Minibinder variants against a Lysobacter DUF3247 family protein

The binder covers a patch of strands and neighbouring loops on its target, a DUF3247 family protein from Lysobacter. This surface mixes valine, isoleucine, glycine and proline with a few charged side chains, and the binder meets it mainly through its third and fourth helices.

Target sequence: MSRKIEHVHTDPAAIARIQERIEQLPGGAHVSLLMEDGEEIEGIVVVRPSAQLFFGPDGTEGTNARVRLSQPAMYQPESVANTDVWLDRIVLVRRLDPEPQPLPAPGH

Starting binder: SKEEFLRVYREIAKRPELMTEEQRETLRLFQEIGREDPEYVRRVLDAASQVYLSFLEEGGRDRREFQRFLLTHLRIYVLLYLRR

Predicted starting complex, target first:
Amino acid sequence: MSRKIEHVHTDPAAIARIQERIEQLPGGAHVSLLMEDGEEIEGIVVVRPSAQLFFGPDGTEGTNARVRLSQPAMYQPESVANTDVWLDRIVLVRRLDPEPQPLPAPGH
Amino acid sequence: SKEEFLRVYREIAKRPELMTEEQRETLRLFQEIGREDPEYVRRVLDAASQVYLSFLEEGGRDRREFQRFLLTHLRIYVLLYLRR
């Protein structure tokens, strides 16, 4: 069944921005996200998000993407929080790790 | 399961030729910490097993993507340990 969420996008510019965010969020990236409300959310991308179709509150079918961040706890290393973020709400993605290097290829 | 995570962790750790230099150094330091403070490493690995389950729940299937994610996590814990 279709999923219903607060915001979906049908216009090409918004979809292109979502795709740009997807490219910025590879699995394993350590990032800080500046959100539209001014909050900064730090974490490690669990899996690269994918654009998917959802229904908005008015029934419009449109595009969005969700990314899950893993947030290691400073005070309790055995505890890891997860935070889910919608890509259309992200103003800026900042990398906190070095630019990712390609992993060495498996031998032939 | 935690057993499945540990199998995956050992398989990743057995193949340093599939790691970047930074990933190899991270694993080396993590293992060194484990000789000095095995309880800290146990707690980190318990957390990592939960992270592995979250990776699978999010549709993760790529072992190389999980390797990058896992070693990024371990690097953070190594840095936190060394600052304490």
């Amino acid at each position: 069944m279709s999923r219903k969420i607060e915001h979906v996008h049908t216009d090409p510019a918004a979809i292109a921005r979502i795709q740009e965010r997807i490219e910025q969020l590879p699995g394993g990236a350590h990032v800080s996200l500046l959100m539209e409300d001014g909050e900064e959310i730090e974490g490690i991308v669990v899996v690269r998000p994918s654009a998917q179709l959802f229904f908005g509150p008015d029934g419009t079918e449109g595009t969005n993407a969700r990314v899950r961040l893993s947030q290691p706890a400073m005070y309790q290393p055995e505890s890891v929080a997860n935070t889910d973020v919608w890509l259309d709400r992200i103003v800026l993605v900042r990398r906190l790790d070095p630019e990712p290097q390609p992993l060495p290829a498996p031998g032939h | 399961s935690k057993e499945e995570f540990l199998r995956v962790y050992r398989e990743i750790a057995k193949r340093p030729e599939l790691m970047t230099e930074e990933q190899r150094e991270t694993l080396r330091l993590f293992q060194e910490i484990g000789r000095e403070d095995p309880e800290y490493v146990r707690r980190v690995l318990d957390a990592a097993s939960q992270v592995y389950l979250s990776f699978l729940e999010e549709g993760g299937r790529d072992r190389r993507e999980f390797q990058r994610f896992l070693l990024t996590h371990l690097r953070i814990y190594v840095l936190l340990y060394l600052r304490r």

All structures and outcomes here come from computational prediction, and none from a laboratory measurement. Edits always refer to binder residues.

1. For the p.Thr72Tyr mutant, we'd expect binding to be far weaker than the starting design's. Thr72, in helix 4, hydrogen-bonds to the backbone of target Gly28 and rests against target Ile44. The mutant cannot be placed reliably on the target, possibly because a bulky ring does not fit where the helix approaches so closely.

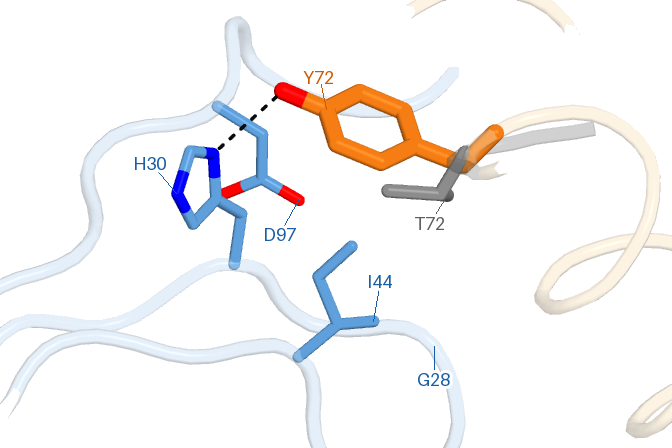
The p.Thr72Tyr site, with the old side chain in gray, the new one in orange, and target Gly28, His30, Ile44 and Asp97 in blue. Throughout, dashed lines are the polar contacts of just the one model drawn; some don't hold up in repeat predictions, and the text doesn't count them.

2. When p.Glu22Tyr is introduced into the starting design, predicted binding holds steady. Glu22, in helix 2, only grazes target Pro98, whereas tyrosine lies against it. Other contacts come and go, including a lost one between binder Leu18 and target Pro106, with no net benefit.

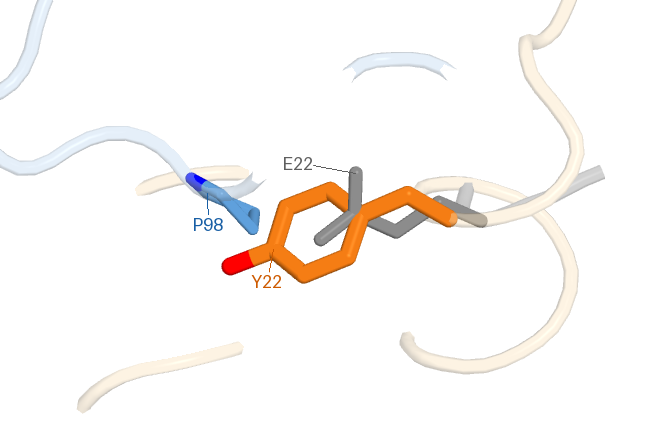
The p.Glu22Tyr site beside target Pro98.

3. The modeled complex suggests that p.Phe69Glu greatly loosens binding relative to the starting design. Phe69, in helix 4, covers target Gly28, Ile44, Val45, Val46 and Ser70. Glutamate yields no dependable binding geometry, probably because burying a charge against this largely nonpolar patch is costly.

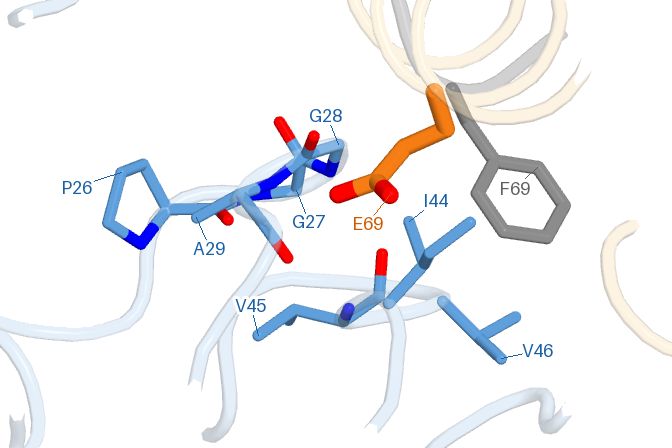
The p.Phe69Glu mutant laid onto the earlier design's pose, with target Pro26 to Ala29 and Ile44 to Val46.

4. For p.Glu22Gln, we'd expect binding on par with the starting design's. The neutral amide sits against target Pro98 more closely than glutamate does, but that contact seems to add little.

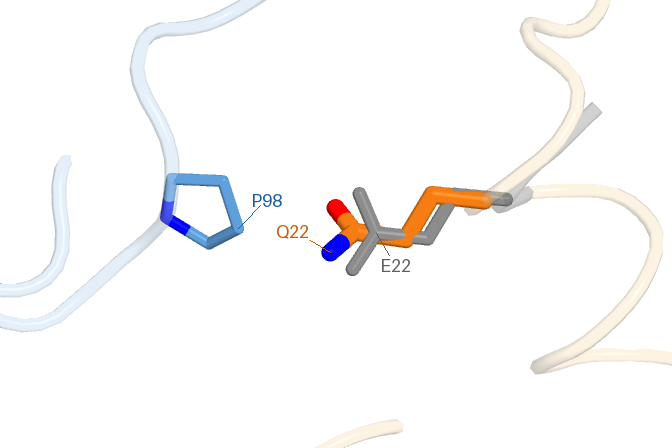
The p.Glu22Gln site beside target Pro98.

5. With p.Arg84Phe in the starting design, computed binding stays about the same. The binder's last residue goes from brushing target Met74 to packing against it, and binder Glu22 settles on target Pro98. Phenylalanine suits methionine chemically, but a chain end may be too mobile to profit.

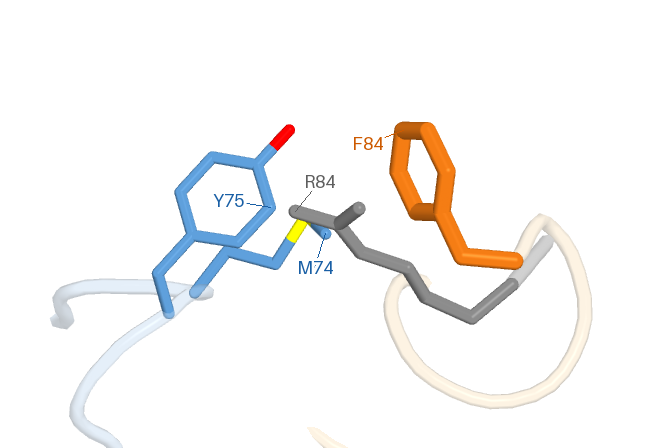
The p.Arg84Phe site with target Met74 and Tyr75.

6. The model suggests that p.Ile76Met leaves binding much as in the starting design. Ile76, in helix 4, touches target His30, Ile44 and Pro72. Methionine loses the Ile44 contact and keeps the others, so another hydrophobic side chain of similar size appears adequate.

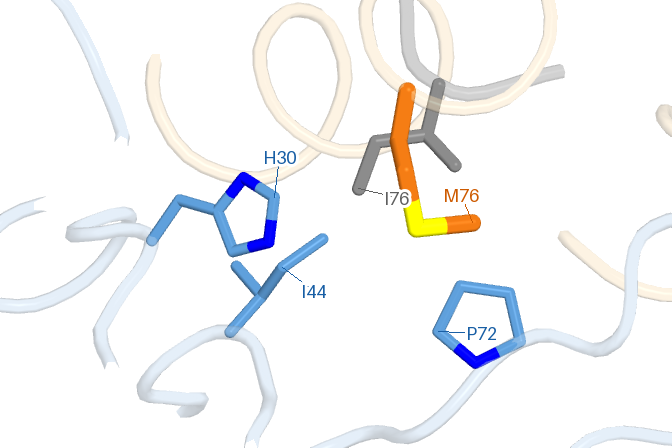
The p.Ile76Met site with target His30, Ile44 and Pro72.

7. For p.Arg64Gly, we'd expect binding to match the starting design's. Arg64, in helix 4, leans on target Leu103 and hydrogen-bonds to the backbone of target Pro104. Glycine keeps neither contact, which suggests that this hold on the target's proline-rich tail is dispensable.

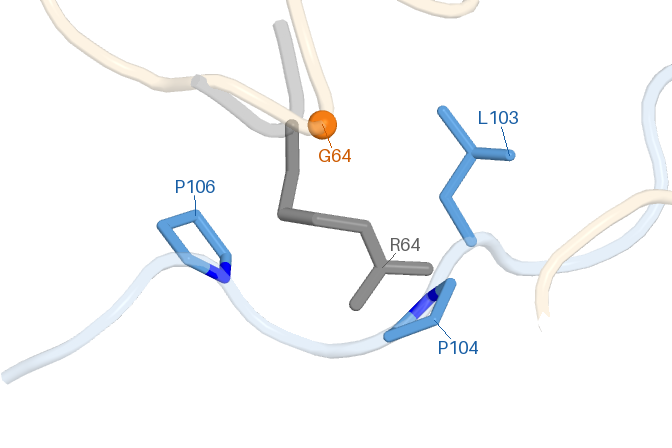
The p.Arg64Gly site with target Leu103, Pro104 and Pro106.

8. When p.Ser54Pro enters the starting design, predicted binding declines. Ser54, in helix 3, hydrogen-bonds to target Arg68, while proline contacts target Asn82 instead. The cost may lie in the backbone more than in the lost bond, since proline lacks the amide hydrogen that a regular helix needs.

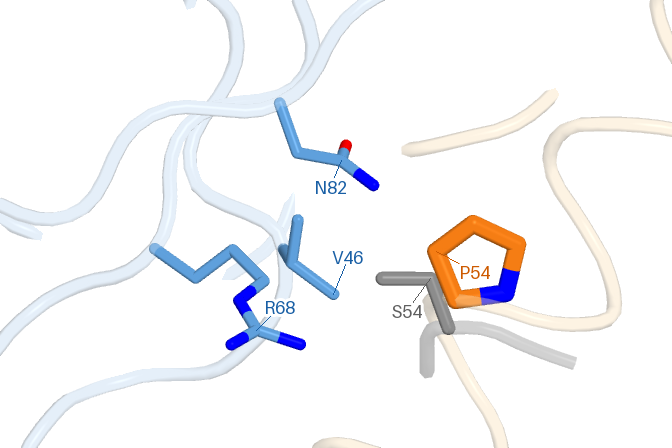
The p.Ser54Pro site with target Val46, Arg68 and Asn82.

9. The modeled complex suggests that p.Glu22Val does not change binding relative to the starting design. Valine makes the closer contact with target Pro98 that glutamate lacks, while binder Leu18 and Arg64 lose packing on the target's tail. Aromatic, polar and branched replacements all fare alike here.

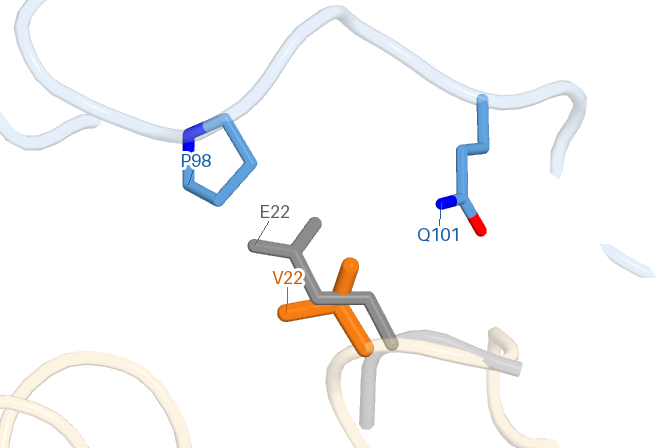
The p.Glu22Val site with target Pro98 and Gln101.

10. For p.Tyr77His, we'd expect binding to be far stronger than the starting design's, and this mutant becomes the best design so far. Histidine, in helix 4, keeps tyrosine's packing on target Pro72 and Pro77 but drops its hydrogen bond to the latter's backbone. Binder Gln50 gains a hydrogen bond to the backbone of target Glu78 and meets target Val80, while binder His73 and Ile76 lose some contacts. The smaller ring may let helix 3 settle better against this stretch of the target.

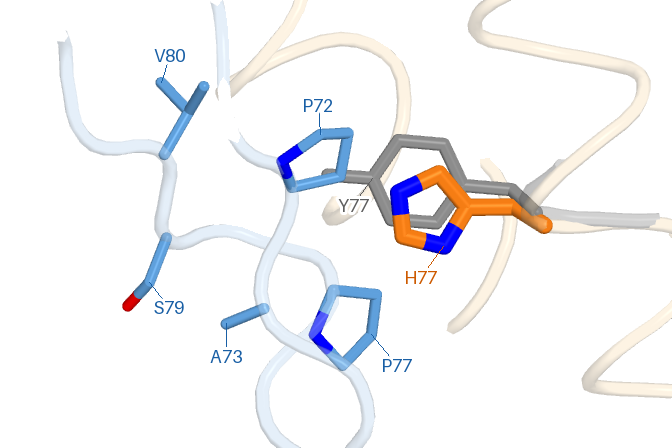
The p.Tyr77His site with target Pro72, Ala73, Pro77, Ser79 and Val80.

11. When p.Ala47Gly is added to the best design so far, predicted binding holds steady, and alanine stays. Its methyl group, on helix 3, sits against target Glu78 and Val80, which glycine hardly reaches. A new hydrogen bond between the backbones of binder Arg43 and target Glu78 may offset the loss.

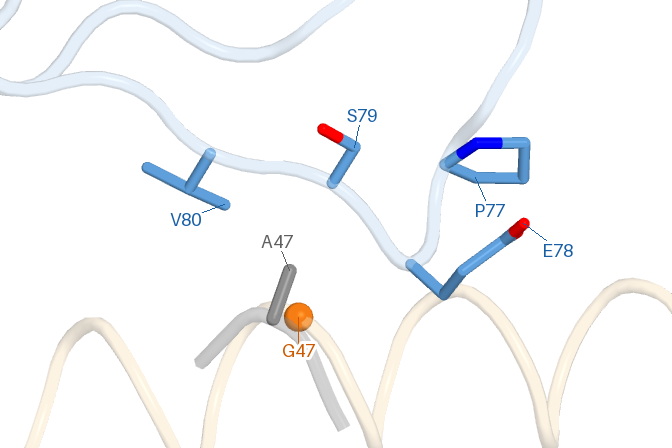
The p.Ala47Gly site with target Pro77, Glu78, Ser79 and Val80.

12. The modeled complex suggests that p.Arg68Asp tightens binding versus the best design so far, and the edit is kept. Binder Arg68, in helix 4, lies against target Gly28 and Leu103, whereas aspartate only skims target Gly27 and Gly28. These contacts do not explain the gain. One possibility is that a negative charge better suits a target face bearing several arginines.

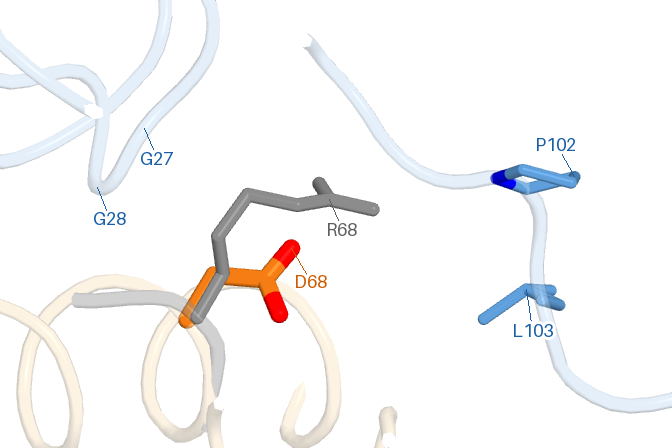
The p.Arg68Asp site with target Gly27, Gly28, Pro102 and Leu103.

13. For p.Glu21Pro, we'd expect binding on par with the best design so far, and the edit is not kept. Glu21 scarcely reaches target Gln101, and proline has no lasting target contact. The position lies at the start of helix 2, where proline is generally easier to accommodate than in mid-helix.

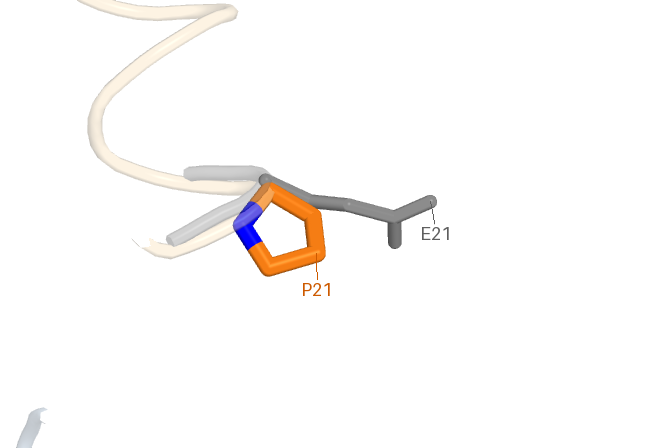
The p.Glu21Pro site, with no target residue near enough to draw.

14. When p.Glu17Ala goes into the best design so far, computed binding is essentially unchanged, and glutamate stays. This loop residue has only a glancing contact with target Pro104, so alanine seems to give up little by losing it.

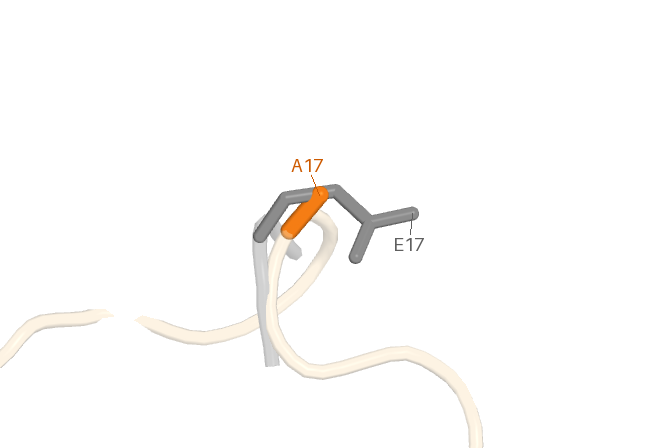
The p.Glu17Ala site, with no target residue close enough to show.

15. The model suggests that p.Phe69Val tightens binding versus the best design so far, and the edit is carried forward. In this background Phe69 rests on target Ile44 and Ser70, while valine sits against target Gly27, Gly28 and Val46. Binder His73 also regains its packing on target Ile44 and its hydrogen bond to target Ser70. Unlike glutamate, valine keeps the patch nonpolar, and its smaller size plausibly leaves room for that histidine.

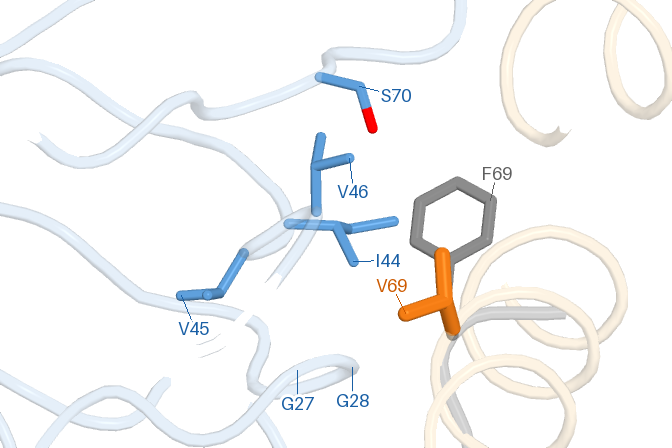
The p.Phe69Val site with target Gly27, Gly28, Ile44, Val45, Val46 and Ser70.

16. For p.Ser54Ala, we'd expect binding level with the best design so far, and serine stays. Alanine gives up the hydrogen bond to target Arg68 and only brushes target Val46 and Asn82. The bond therefore looks dispensable, which supports helix disruption as the reason proline fares worse here.

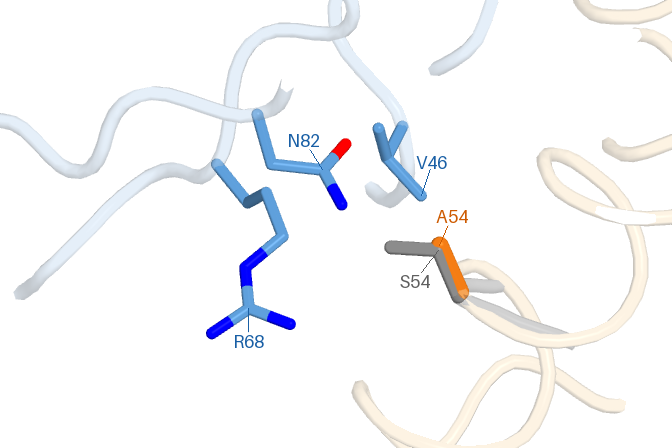
The p.Ser54Ala site with target Val46, Arg68 and Asn82.

The best design overall is p.Arg68Asp + p.Phe69Val + p.Tyr77His. It has a confidently modeled interface and is predicted to bind far more strongly than the start.

Final binder: SKEEFLRVYREIAKRPELMTEEQRETLRLFQEIGREDPEYVRRVLDAASQVYLSFLEEGGRDRREFQDVLLTHLRIHVLLYLRR

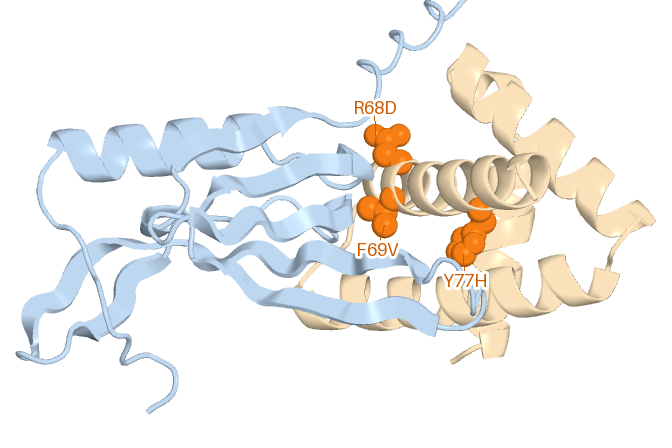
The whole final complex, with the target pale blue, the binder pale orange, and the side chains of p.Arg68Asp + p.Phe69Val + p.Tyr77His as orange spheres.

The predictions favor a binder whose helix 4 meets the target with compact side chains. Position 69 does best with a small nonpolar residue against target Gly27, Gly28 and Val46. Threonine is preferred to tyrosine at 72, by the backbone of target Gly28, and histidine to tyrosine at 77, against target Pro72 and Pro77. Aspartate is favored over arginine at binder position 68, and either isoleucine or methionine serves at 76.

Several unedited residues also carry the modeled interface, though their individual worth is untested. Binder His73 hydrogen-bonds to target Ser70, and binder Val51 and Phe55 cover target valines. Binder Glu57 and Glu58 form salt bridges with target Arg68, the latter also with target Arg66, and binder Arg43 pairs with target Glu78.

The edits tried at binder positions 17, 21, 22, 47, 64 and 84 make little predicted difference. What the predictions disfavor is a bulky ring at 72, a buried negative charge at 69, and proline within helix 3 at 54.